Designing an antibody Fv against a bacterial rubrerythrin family protein

The site on this bacterial rubrerythrin family protein poses a problem of mixed charge. Its helices carry glutamates and lysine among aromatic and aliphatic side chains, and the adjoining loop is rich in lysine. A binder must accommodate both signs of charge and offset the cost of stripping water from them.

Target sequence: MSTVKKTTNLTPEMKDSDFHKFFIEEIQDIYWAETHLVKALPKMQKAATSKQLAKAIEKHLEETKKHVETLEKVFELLEEKAKAKKCEAMAGLLEEGNSIIEDTDKDTMTRDAGIILAAQKVEHYEIATYGTLRVFAQHMGHTEIYDLLSETLENEKATDVALTELAENFVNEEAVAE

Starting Fv: VH: DVQLQESGPSLVKPSQTLSLTCSVTGDKVEWLQLSWIRKFPGNRLEYMGFVGPAGLIYYNPSLKSRISITRDTSKNQYYLDLNSVTTEDTATYYCANLEDGYWGQGTLVTVSA VL: DIVLTQSPATLSVTPGNSVSLSCRASQSVSNDLHWYQQKSHESPRLLIKYATDRMSGIPSRFSGSGSGTDFTLSINSVETEDFGMYFCQQDNSLPDTFGGGTKLEIK

Computed backbone of the complex, before any changes:
């Protein structure tokens, strides 16, 4: 059996389809989200009290930069402009994260618990988005894009698991004791 | 806020390479999609190309192999090189982030013997 | 390339009156049509994004309408600082393209 070829299905019929145009718009949406998350993560890292959370956020910042790179590769494969369209969901989630930092005292584990709350909302938004978009890509015959989006999806899932472990095994217990 | 500022020579001789620098403050070049646009005498604007946040490059086919856009993240700058210029390349050159509507002040480059 | 045709090329108006500027695209650009103002010796200023979304700090007398191929920038009660050039831009398809501009001048 031959291996599955890495392809992008750009027939004239596919390019003109409403579903493909919708897919491109949703890629533009998550591109906005990832580029703005790159900007937001250093602020969350600086606000973190515990070294464990600061280190987790630093690691995810580097991963998120790679997600942006992956999305730029996706645009290249689609033969589309790498164009961001405002993601209202991520904009709202990032604003809530800023409010949590503003409304908690510096150098507290309560702030760290709040930062994890905000960060996990972000991760679940991304998990939902990448999970859906990779399946769209698969059904349209964009097999290389399916693989690329799947790699990002697994990274987002791993980050969510790491944040849960940090919260449940350390941060929340310390926040309660405050 | 993001600010962009073009710098480079105002006069270039035909057949030479036009080289411009855009200096960015208020954000990092690796976080922005950064474009070059030029305005010809007579107010016609031409989109020249961009570099994306993760390094994706686009060049307008009208400029084909004459154009190069690069960046230096340690200096927070990006660059335009336009090879083999003619008098038809006389224009005001802008660096821009079109997503948010940030433009530099523009620099007039005249190509003449 | 998508051609954007702006009309009229020049529009003379007495301050206090209202005007409409037209931009027509050679094929649909959905709502990916943006409006700029450029005064002499200044860089372009983004007024309207996505056909209708007024940028922060832009006076409410500016409004945009249209979708697809036909777009309009409206200025209600033109003020003296509004005189200058106006351009439309599309980024629906690469390369981005700009209209030829409308010069708004005092009558």
């Amino acid at each position: 059996m031959s291996t599955v070829k890495k392809t992008t299905n750009l027939t004239p019929e596919m390019k003109d389809s409403d579903f493909h145009k919708f897919f491109i718009e949703e890629i533009q949406d998550i591109y906005w989200a990832e580029t703005h998350l790159v900007k937001a993560l250093p602020k969350m890292q600086k606000a973190a009290t515990s070294k464990q959370l600061a280190k987790a956020i630093e690691k995810h910042l580097e991963e998120t930069k790679k997600h942006v790179e992956t999305l730029e590769k996706v645009f290249e494969l689609l033969e589309e402009k790498a164009k961001a369209k405002k993601c209202e969901a991520m904009a709202g989630l990032l604003e809530e994260g800023n409010s949590i930092i503003e409304d908690t005292d510096k150098d507290t584990m309560t702030r760290d618990a709040g930062i994890i709350l905000a960060a996990q909302k972000v991760e679940h938004y991304e998990i939902a988005t990448y999970g859906t978009l990779r399946v769209f890509a698969q059904h349209m015959g964009h097999t290389e894009i399916y693989d690329l989006l799947s790699e990002t999806l697994e990274n987002e899932k791993a980050t969510d698991v790491a944040l849960t472990e940090l919260a449940e095994n350390f941060v929340n217990e310390e926040a309660v004791a405050e | 806020d993001v600010q962009l500022q073009e710098s480079g020579p105002s006069l270039v001789k035909p057949s030479q390479t036009l080289s411009l620098t855009c200096s960015v403050t208020g954000d990092k070049v690796e976080w922005l999609q950064l474009s070059w646009i030029r305005k010809f005498p007579g107010n016609r604007l031409e989109y020249m190309g961009f570099v994306g946040p993760a390094g994706l490059i686009y060049y307008n086919p009208s400029l084909k192999s004459r154009i190069s856009i690069t960046r230096d993240t340690s200096k927070n700058q990006y660059y335009l090189d336009l090879n083999s210029v003619t008098t038809e390349d006389t224009a005001t050159y802008y660096c821009a982030n079109l997503e948010d509507g940030y433009w530099g002040q523009g620099t007039l480059v005249t190509v003449s013997a | 390339d998508i051609v954007l045709t702006q009309s009229p090329a020049t529009l003379s108006v007495t301050p206090g009156n209202s005007v409409s500027l037209s931009c027509r695209a050679s094929q649909s650009v959905s709502n990916d049509l943006h409006w700029y103002q450029q005064k002499s010796h200044e860089s372009p200023r983004l007024l309207i994004k996505y056909a209708t979304d007024r940028m922060s700090g832009i006076p409410s007398r500016f409004s945009g309408s249209g979708s697809g191929t036909d777009f309009t920038l409206s200025i209600n009660s033109v003020e003296t600082e509004d005189f200058g050039m106006y351009f439309c831009q599309q980024d629906n398809s690469l390369p981005d393209t700009f209209g030829g501009g409308t010069k708004l001048e005092i009558k």

HC and LC mark the binder's heavy and light chains, and numbering runs sequentially along each chain. All structures and effects on binding are computed estimates that have not been tested by experiment. Each mutant is made from, and compared with, the running best.

1. Problem: What does HC Q33H do in CDR-H1? Solution: It is predicted to be deleterious. HC Gln33 hydrogen-bonds to the backbone of target Ala82, whereas the histidine mutant has no reliable docking. A rigid ring may be unable to put a polar group where the flexible amide does. The starting design remains the running best.

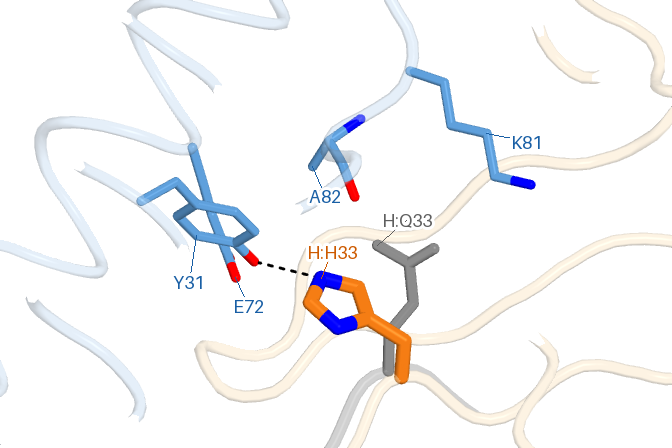
HC Q33H near target Tyr31, Glu72, Lys81 and Ala82, with the old side chain gray, the new one orange and target residues blue. Here and below, any dashes link polar atoms that lie close in one sampled model; the text goes by what most predictions agree on, which may be fewer bonds.

2. Problem: How does HC E99A, in CDR-H3, fare? Solution: The prediction is deleterious, and the edit is dropped. HC Glu99 only grazes target Ala84, yet with alanine the model cannot place the binder confidently. So faint a contact does not explain the loss, though the acid may complement the site's lysines from a distance.

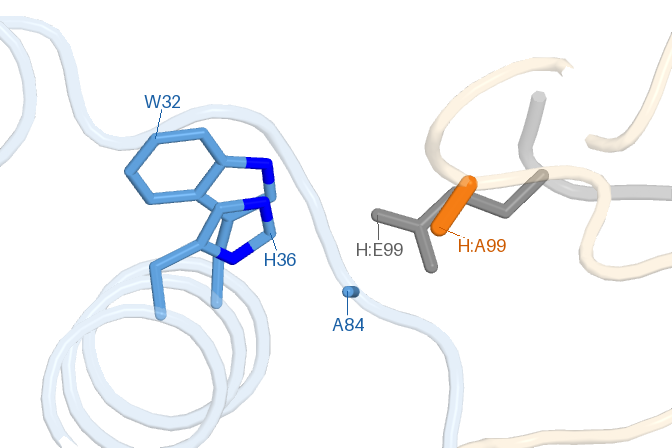
HC E99A with target Trp32, His36 and Ala84.

3. Problem: What follows from LC L94N in CDR-L3? Solution: It is predicted to be strongly beneficial and becomes the running best. Both leucine and asparagine lie against target Lys81, so the contacts offer no clear explanation. A small amide may be a comfortable neighbor for the charged lysine in this background.

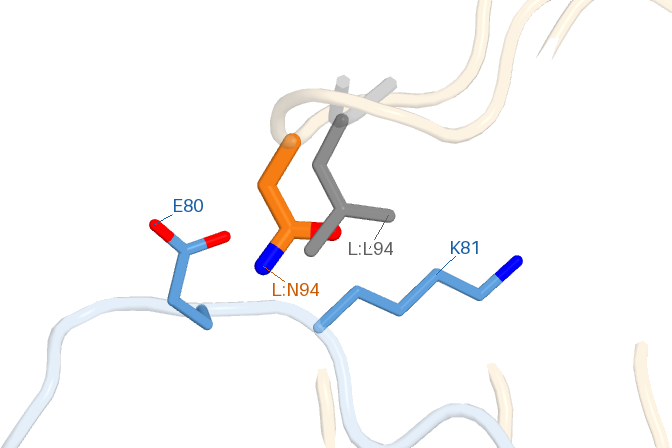
LC L94N beside target Glu80 and Lys81.

4. Problem: What happens with HC D27I/L56M and LC D96L together? Solution: The mutant is predicted to be strongly deleterious and is discarded. Beforehand, HC Asp27 and LC Asp96 form salt bridges with target Lys39 and Lys81, respectively. HC Leu56, in CDR-H2, packs against target Glu72 and Glu76, and its backbone hydrogen-bonds to Glu72. Afterward, the binder's placement is uncertain. Trading the lysines' acidic partners for hydrocarbons is a plausible cause, but no single edit can be blamed.

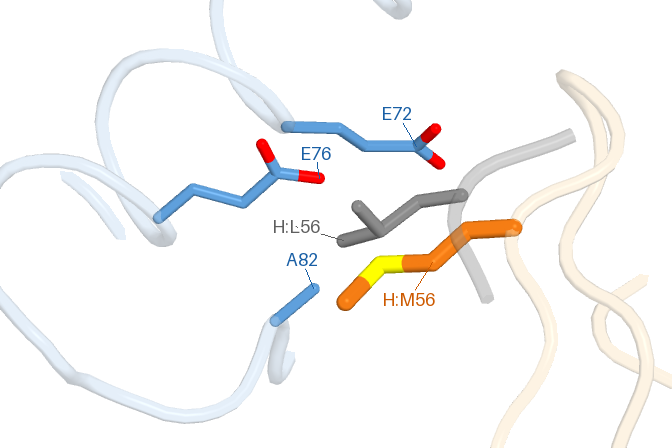
HC L56M near target Glu72, Glu76 and Ala82.

5. Problem: What is the effect of HC W31H in CDR-H1? Solution: It is predicted to be neutral. HC Trp31 rests on target Val38 and Lys39, while the smaller histidine reaches only Lys39. The Val38 contact therefore seems dispensable. The running best keeps tryptophan.

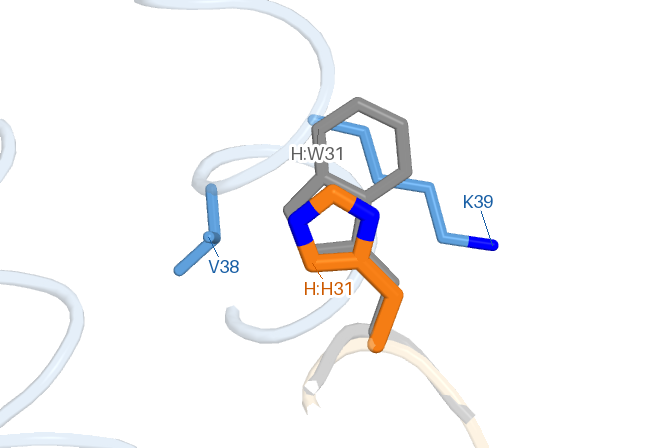
HC W31H with target Val38 and Lys39.

6. Problem: How does HC A54R perform in CDR-H2? Solution: A strongly deleterious effect is predicted, so alanine stays. HC Ala54 nestles against target Val68, Glu69 and Glu72, with a backbone hydrogen bond to Glu72. Arginine would complement those acids in charge, but it yields no dependable complex. There is probably too little room where this loop meets the helix.

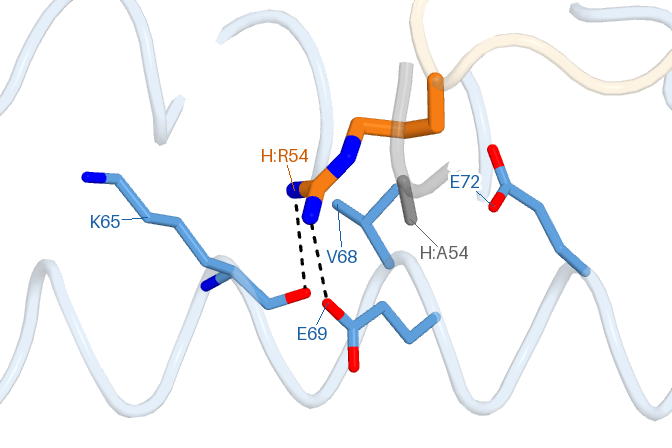
HC A54R among target Lys65, Val68, Glu69 and Glu72.

7. Problem: What comes of pairing HC L56E with LC D96Q? Solution: The pair is predicted to be strongly deleterious, and neither edit is kept. No convincing pose remains. HC Glu56 would put negative charge where leucine lay against target Glu72 and Glu76, and LC Gln96 lacks the charge that paired with target Lys81. Either change, or both, could be responsible.

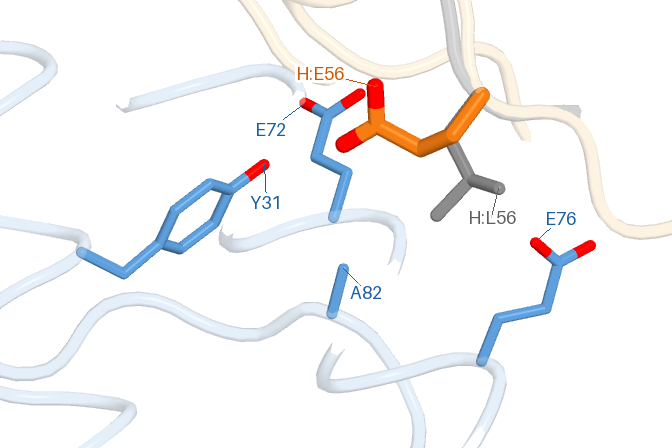
HC L56E, overlaid on the earlier design's pose, with target Tyr31, Glu72, Glu76 and Ala82.

8. Problem: What does HC W31H/G52A do? Solution: The prediction is strongly beneficial, and both edits enter the running best. HC His31 again touches target Lys39 but not Val38. In CDR-H2, HC Gly52 hardly reaches target Glu72, whereas alanine packs against it. Because W31H alone is neutral in the same background, G52A probably supplies the gain, perhaps with help from its partner. Its methyl group may fill a small gap and steady the loop.

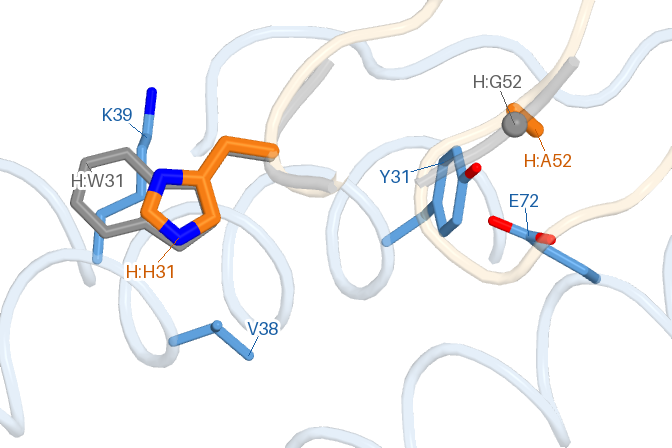
HC W31H/G52A with target Tyr31, Val38, Lys39 and Glu72.

9. Problem: How do HC L56V and LC Y50G fare together? Solution: They are predicted to be deleterious and are set aside. HC Val56 retains leucine's backbone hydrogen bond and its packing on target Glu72 and Glu76. In CDR-L2, LC Tyr50 lies against target Lys85, while glycine makes no lasting contact. Losing the ring is the more visible change, although valine may also fit less well.

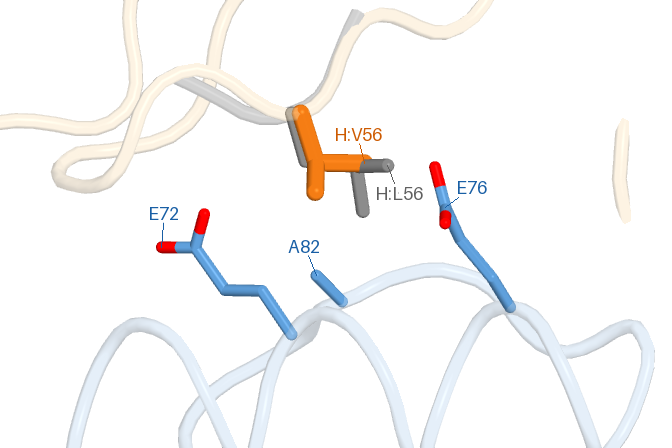
HC L56V near target Glu72, Glu76 and Ala82.

10. Problem: What is the result of LC N94F? Solution: It is predicted to be deleterious, so asparagine stays. Phenylalanine still packs against target Lys81. HC Tyr58 even gains a hydrogen bond to the backbone of target Glu80 and packs against Glu80 and Lys81. These additions do not account for the decline, and they show that a richer set of contacts need not mean better predicted binding.

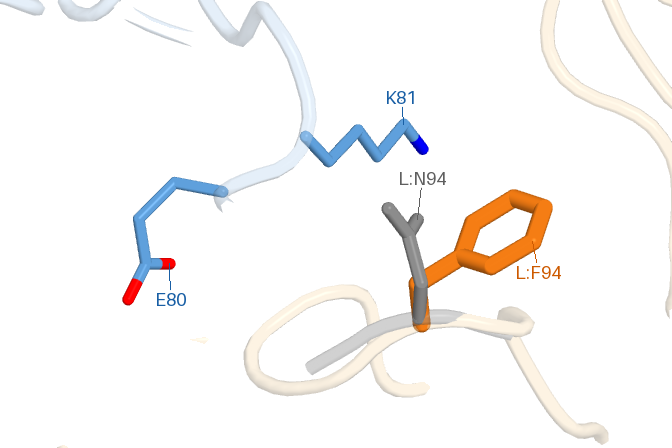
LC N94F beside target Glu80 and Lys81.

11. Problem: What follows from HC L32I/L56S? Solution: The predicted effect is deleterious, leaving the running best unchanged. Neither leucine nor isoleucine at HC 32 has a persistent target contact. HC Ser56 keeps the backbone hydrogen bond and packing at target Glu72 and adds a side-chain hydrogen bond there, but no longer reaches Glu76. The new bond may not repay the lost packing, or HC Ile32 may disturb CDR-H1.

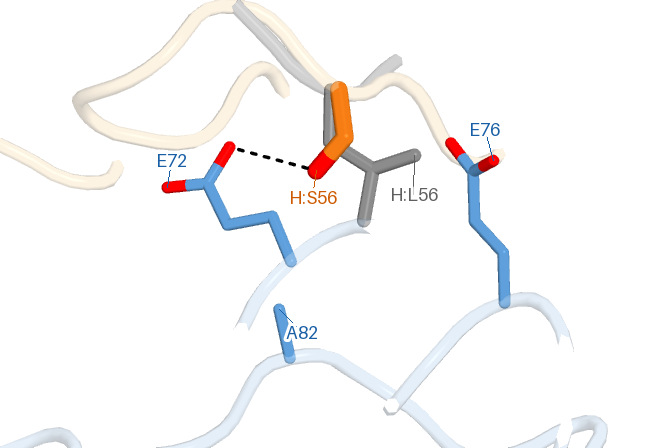
HC L56S with target Glu72, Glu76 and Ala82.

12. Problem: What does LC D91G do in CDR-L3? Solution: The mutant is predicted to be neutral and is not adopted. LC Asp91 engages target Lys83 through a salt bridge, packing and a backbone hydrogen bond. Glycine instead makes a backbone hydrogen bond to target Lys81. Also lost are HC Phe50's packing on Lys81 and the contacts of LC Asp32 and LC Tyr50 with target Lys85. Why so much change costs so little is unclear, though the loops may find a comparable arrangement.

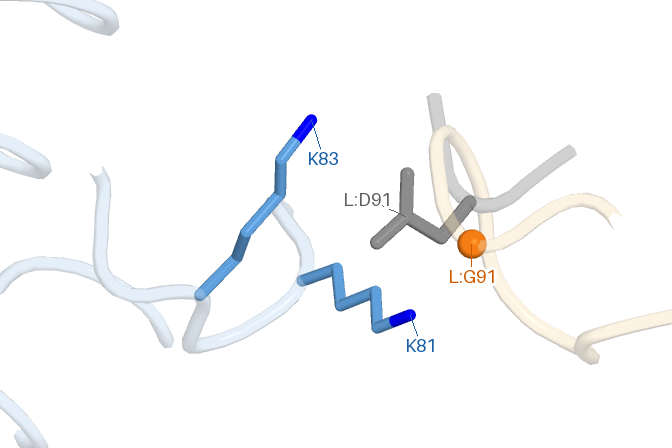
LC D91G near target Lys81 and Lys83.

13. Problem: What happens when HC L98E joins LC S30G/N94L? Solution: This combination is predicted to be beneficial, and all its edits pass into the running best. In CDR-H3, HC Leu98 has no stable target contact, but glutamate forms a salt bridge with target Lys81. Neighboring HC Glu99 gains a hydrogen bond to target His36. LC Gly30 gives up serine's faint touch on target Glu25, and LC Leu94 packs on Lys81 as asparagine did. The new charge pair is an attractive explanation, but it is not isolated, and the return to leucine may be helpful or merely tolerated.

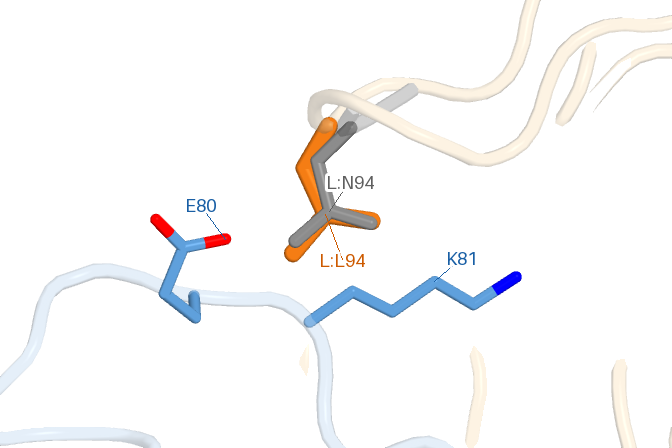
LC N94L beside target Glu80 and Lys81.

14. Problem: How does LC D91W perform? Solution: A deleterious effect is predicted, and aspartate is retained. Tryptophan preserves the backbone hydrogen bond to target Lys83 and packs against Lys83 and Lys85, but cannot form the salt bridge. Since glycine also lacks that bridge and was neutral in an earlier background, bulk may matter here alongside charge.

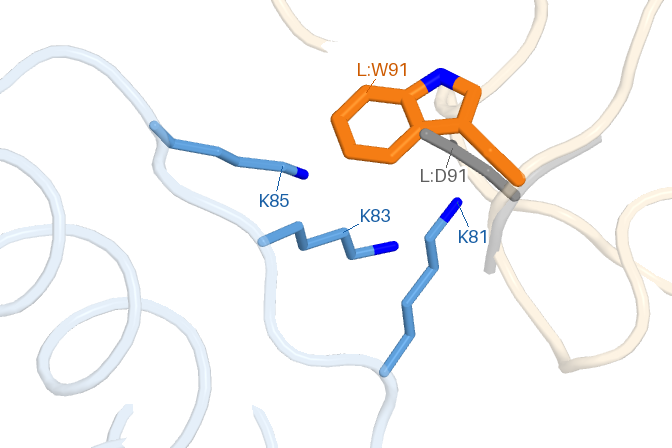
LC D91W with target Lys81, Lys83 and Lys85.

15. Problem: What is the effect of LC D32E/D96T? Solution: It is predicted to be deleterious and is not carried forward. In CDR-L1, LC Asp32 bridges target Lys83 and Lys85, while the longer glutamate pairs only with Lys83. LC Thr96 replaces the salt bridge to target Lys81 with a hydrogen bond. LC Asp91 picks up a salt bridge to Lys81, apparently without compensating. Both the reach and the placement of the acids may matter.

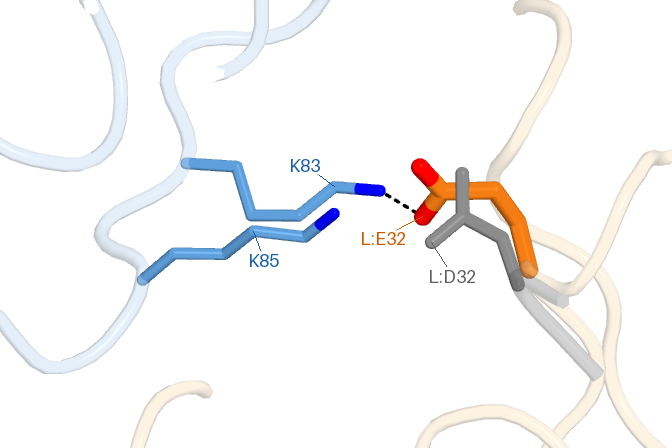
LC D32E near target Lys83 and Lys85.

16. Problem: What comes of LC Y50D/D96W? Solution: The prediction is strongly deleterious, so the running best stands. LC Asp50 only brushes target Lys83 and Lys85, where tyrosine packed against Lys85. LC Trp96 lies against target Lys81 without aspartate's salt bridge. The edits cannot be separated, but together they suggest that an acid near a lysine helps only if it is positioned to pair with it.

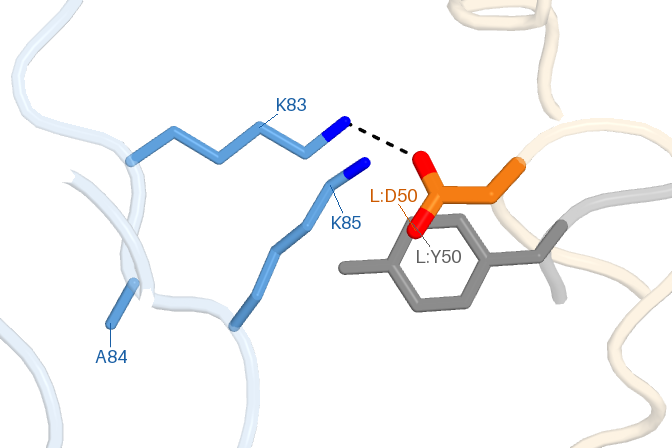
LC Y50D with target Lys83, Ala84 and Lys85.

17. Problem: How does HC L56K fare? Solution: It is predicted to be deleterious, and leucine stays. Lysine keeps the backbone hydrogen bond and packing at target Glu72, and exchanges packing on Glu76 for a salt bridge. An exposed charge pair competes with water and restrains a flexible side chain, so it may be worth less than leucine's fit.

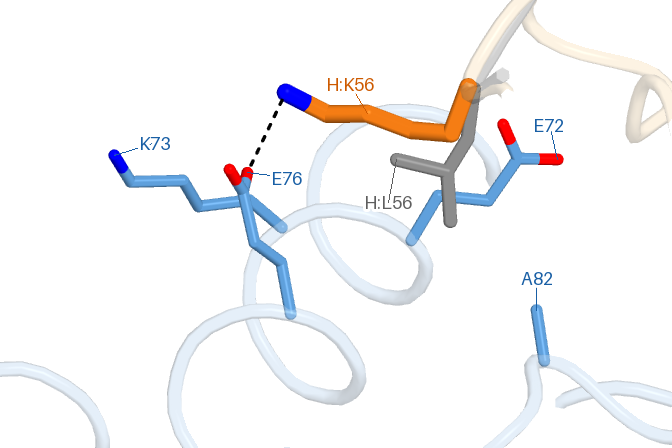
HC L56K among target Glu72, Lys73, Glu76 and Ala82.

The overall best is mutant 13, which differs from the start by HC W31H/G52A/L98E and LC S30G, with LC 94 back at leucine. Its modeled interface is confident, and it is predicted to be a large improvement on the starting design.

Final Fv: VH: DVQLQESGPSLVKPSQTLSLTCSVTGDKVEHLQLSWIRKFPGNRLEYMGFVAPAGLIYYNPSLKSRISITRDTSKNQYYLDLNSVTTEDTATYYCANEEDGYWGQGTLVTVSA VL: DIVLTQSPATLSVTPGNSVSLSCRASQSVGNDLHWYQQKSHESPRLLIKYATDRMSGIPSRFSGSGSGTDFTLSINSVETEDFGMYFCQQDNSLPDTFGGGTKLEIK

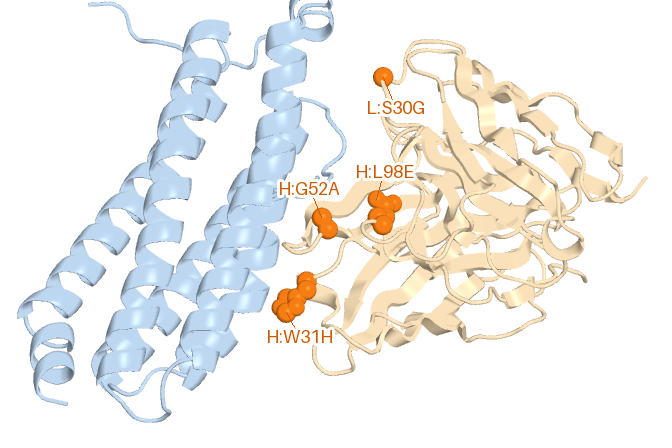
The whole final complex, with the target pale blue, the binder pale orange and side chains that differ from the start as orange spheres.

At the target's lysine-rich loop, the predictions favor well-placed acids: HC Glu98 and LC Asp96 for Lys81, and LC Asp32 for Lys83 and Lys85. LC Asp91 also pairs with Lys83, though glycine was tolerated there. HC Phe50 and LC Tyr50 lay rings against Lys81 and Lys85, respectively, and HC Gln33 offers an amide to the Ala82 backbone. LC 94 accepts asparagine or leucine, depending on the background.

Along the acidic helix, the predictions favor compact nonpolar side chains. HC Ala52, Ala54 and Leu56 fit around target Glu72, which accepts backbone hydrogen bonds from HC 54, 55 and 56. On the other helix, HC Glu99 hydrogen-bonds to target Trp32 and His36, while HC Asp27 and a ring at HC 31 meet Lys39.

The predictions argue against arginine at HC 54, lysine at HC 56, histidine at HC 33, alanine at HC 99 and large aromatics at LC 91 or 94. Every mutant that replaced LC Asp96 or LC Tyr50 also fared worse, although always alongside other edits. Opposite charge is favored only where the side chain also fits.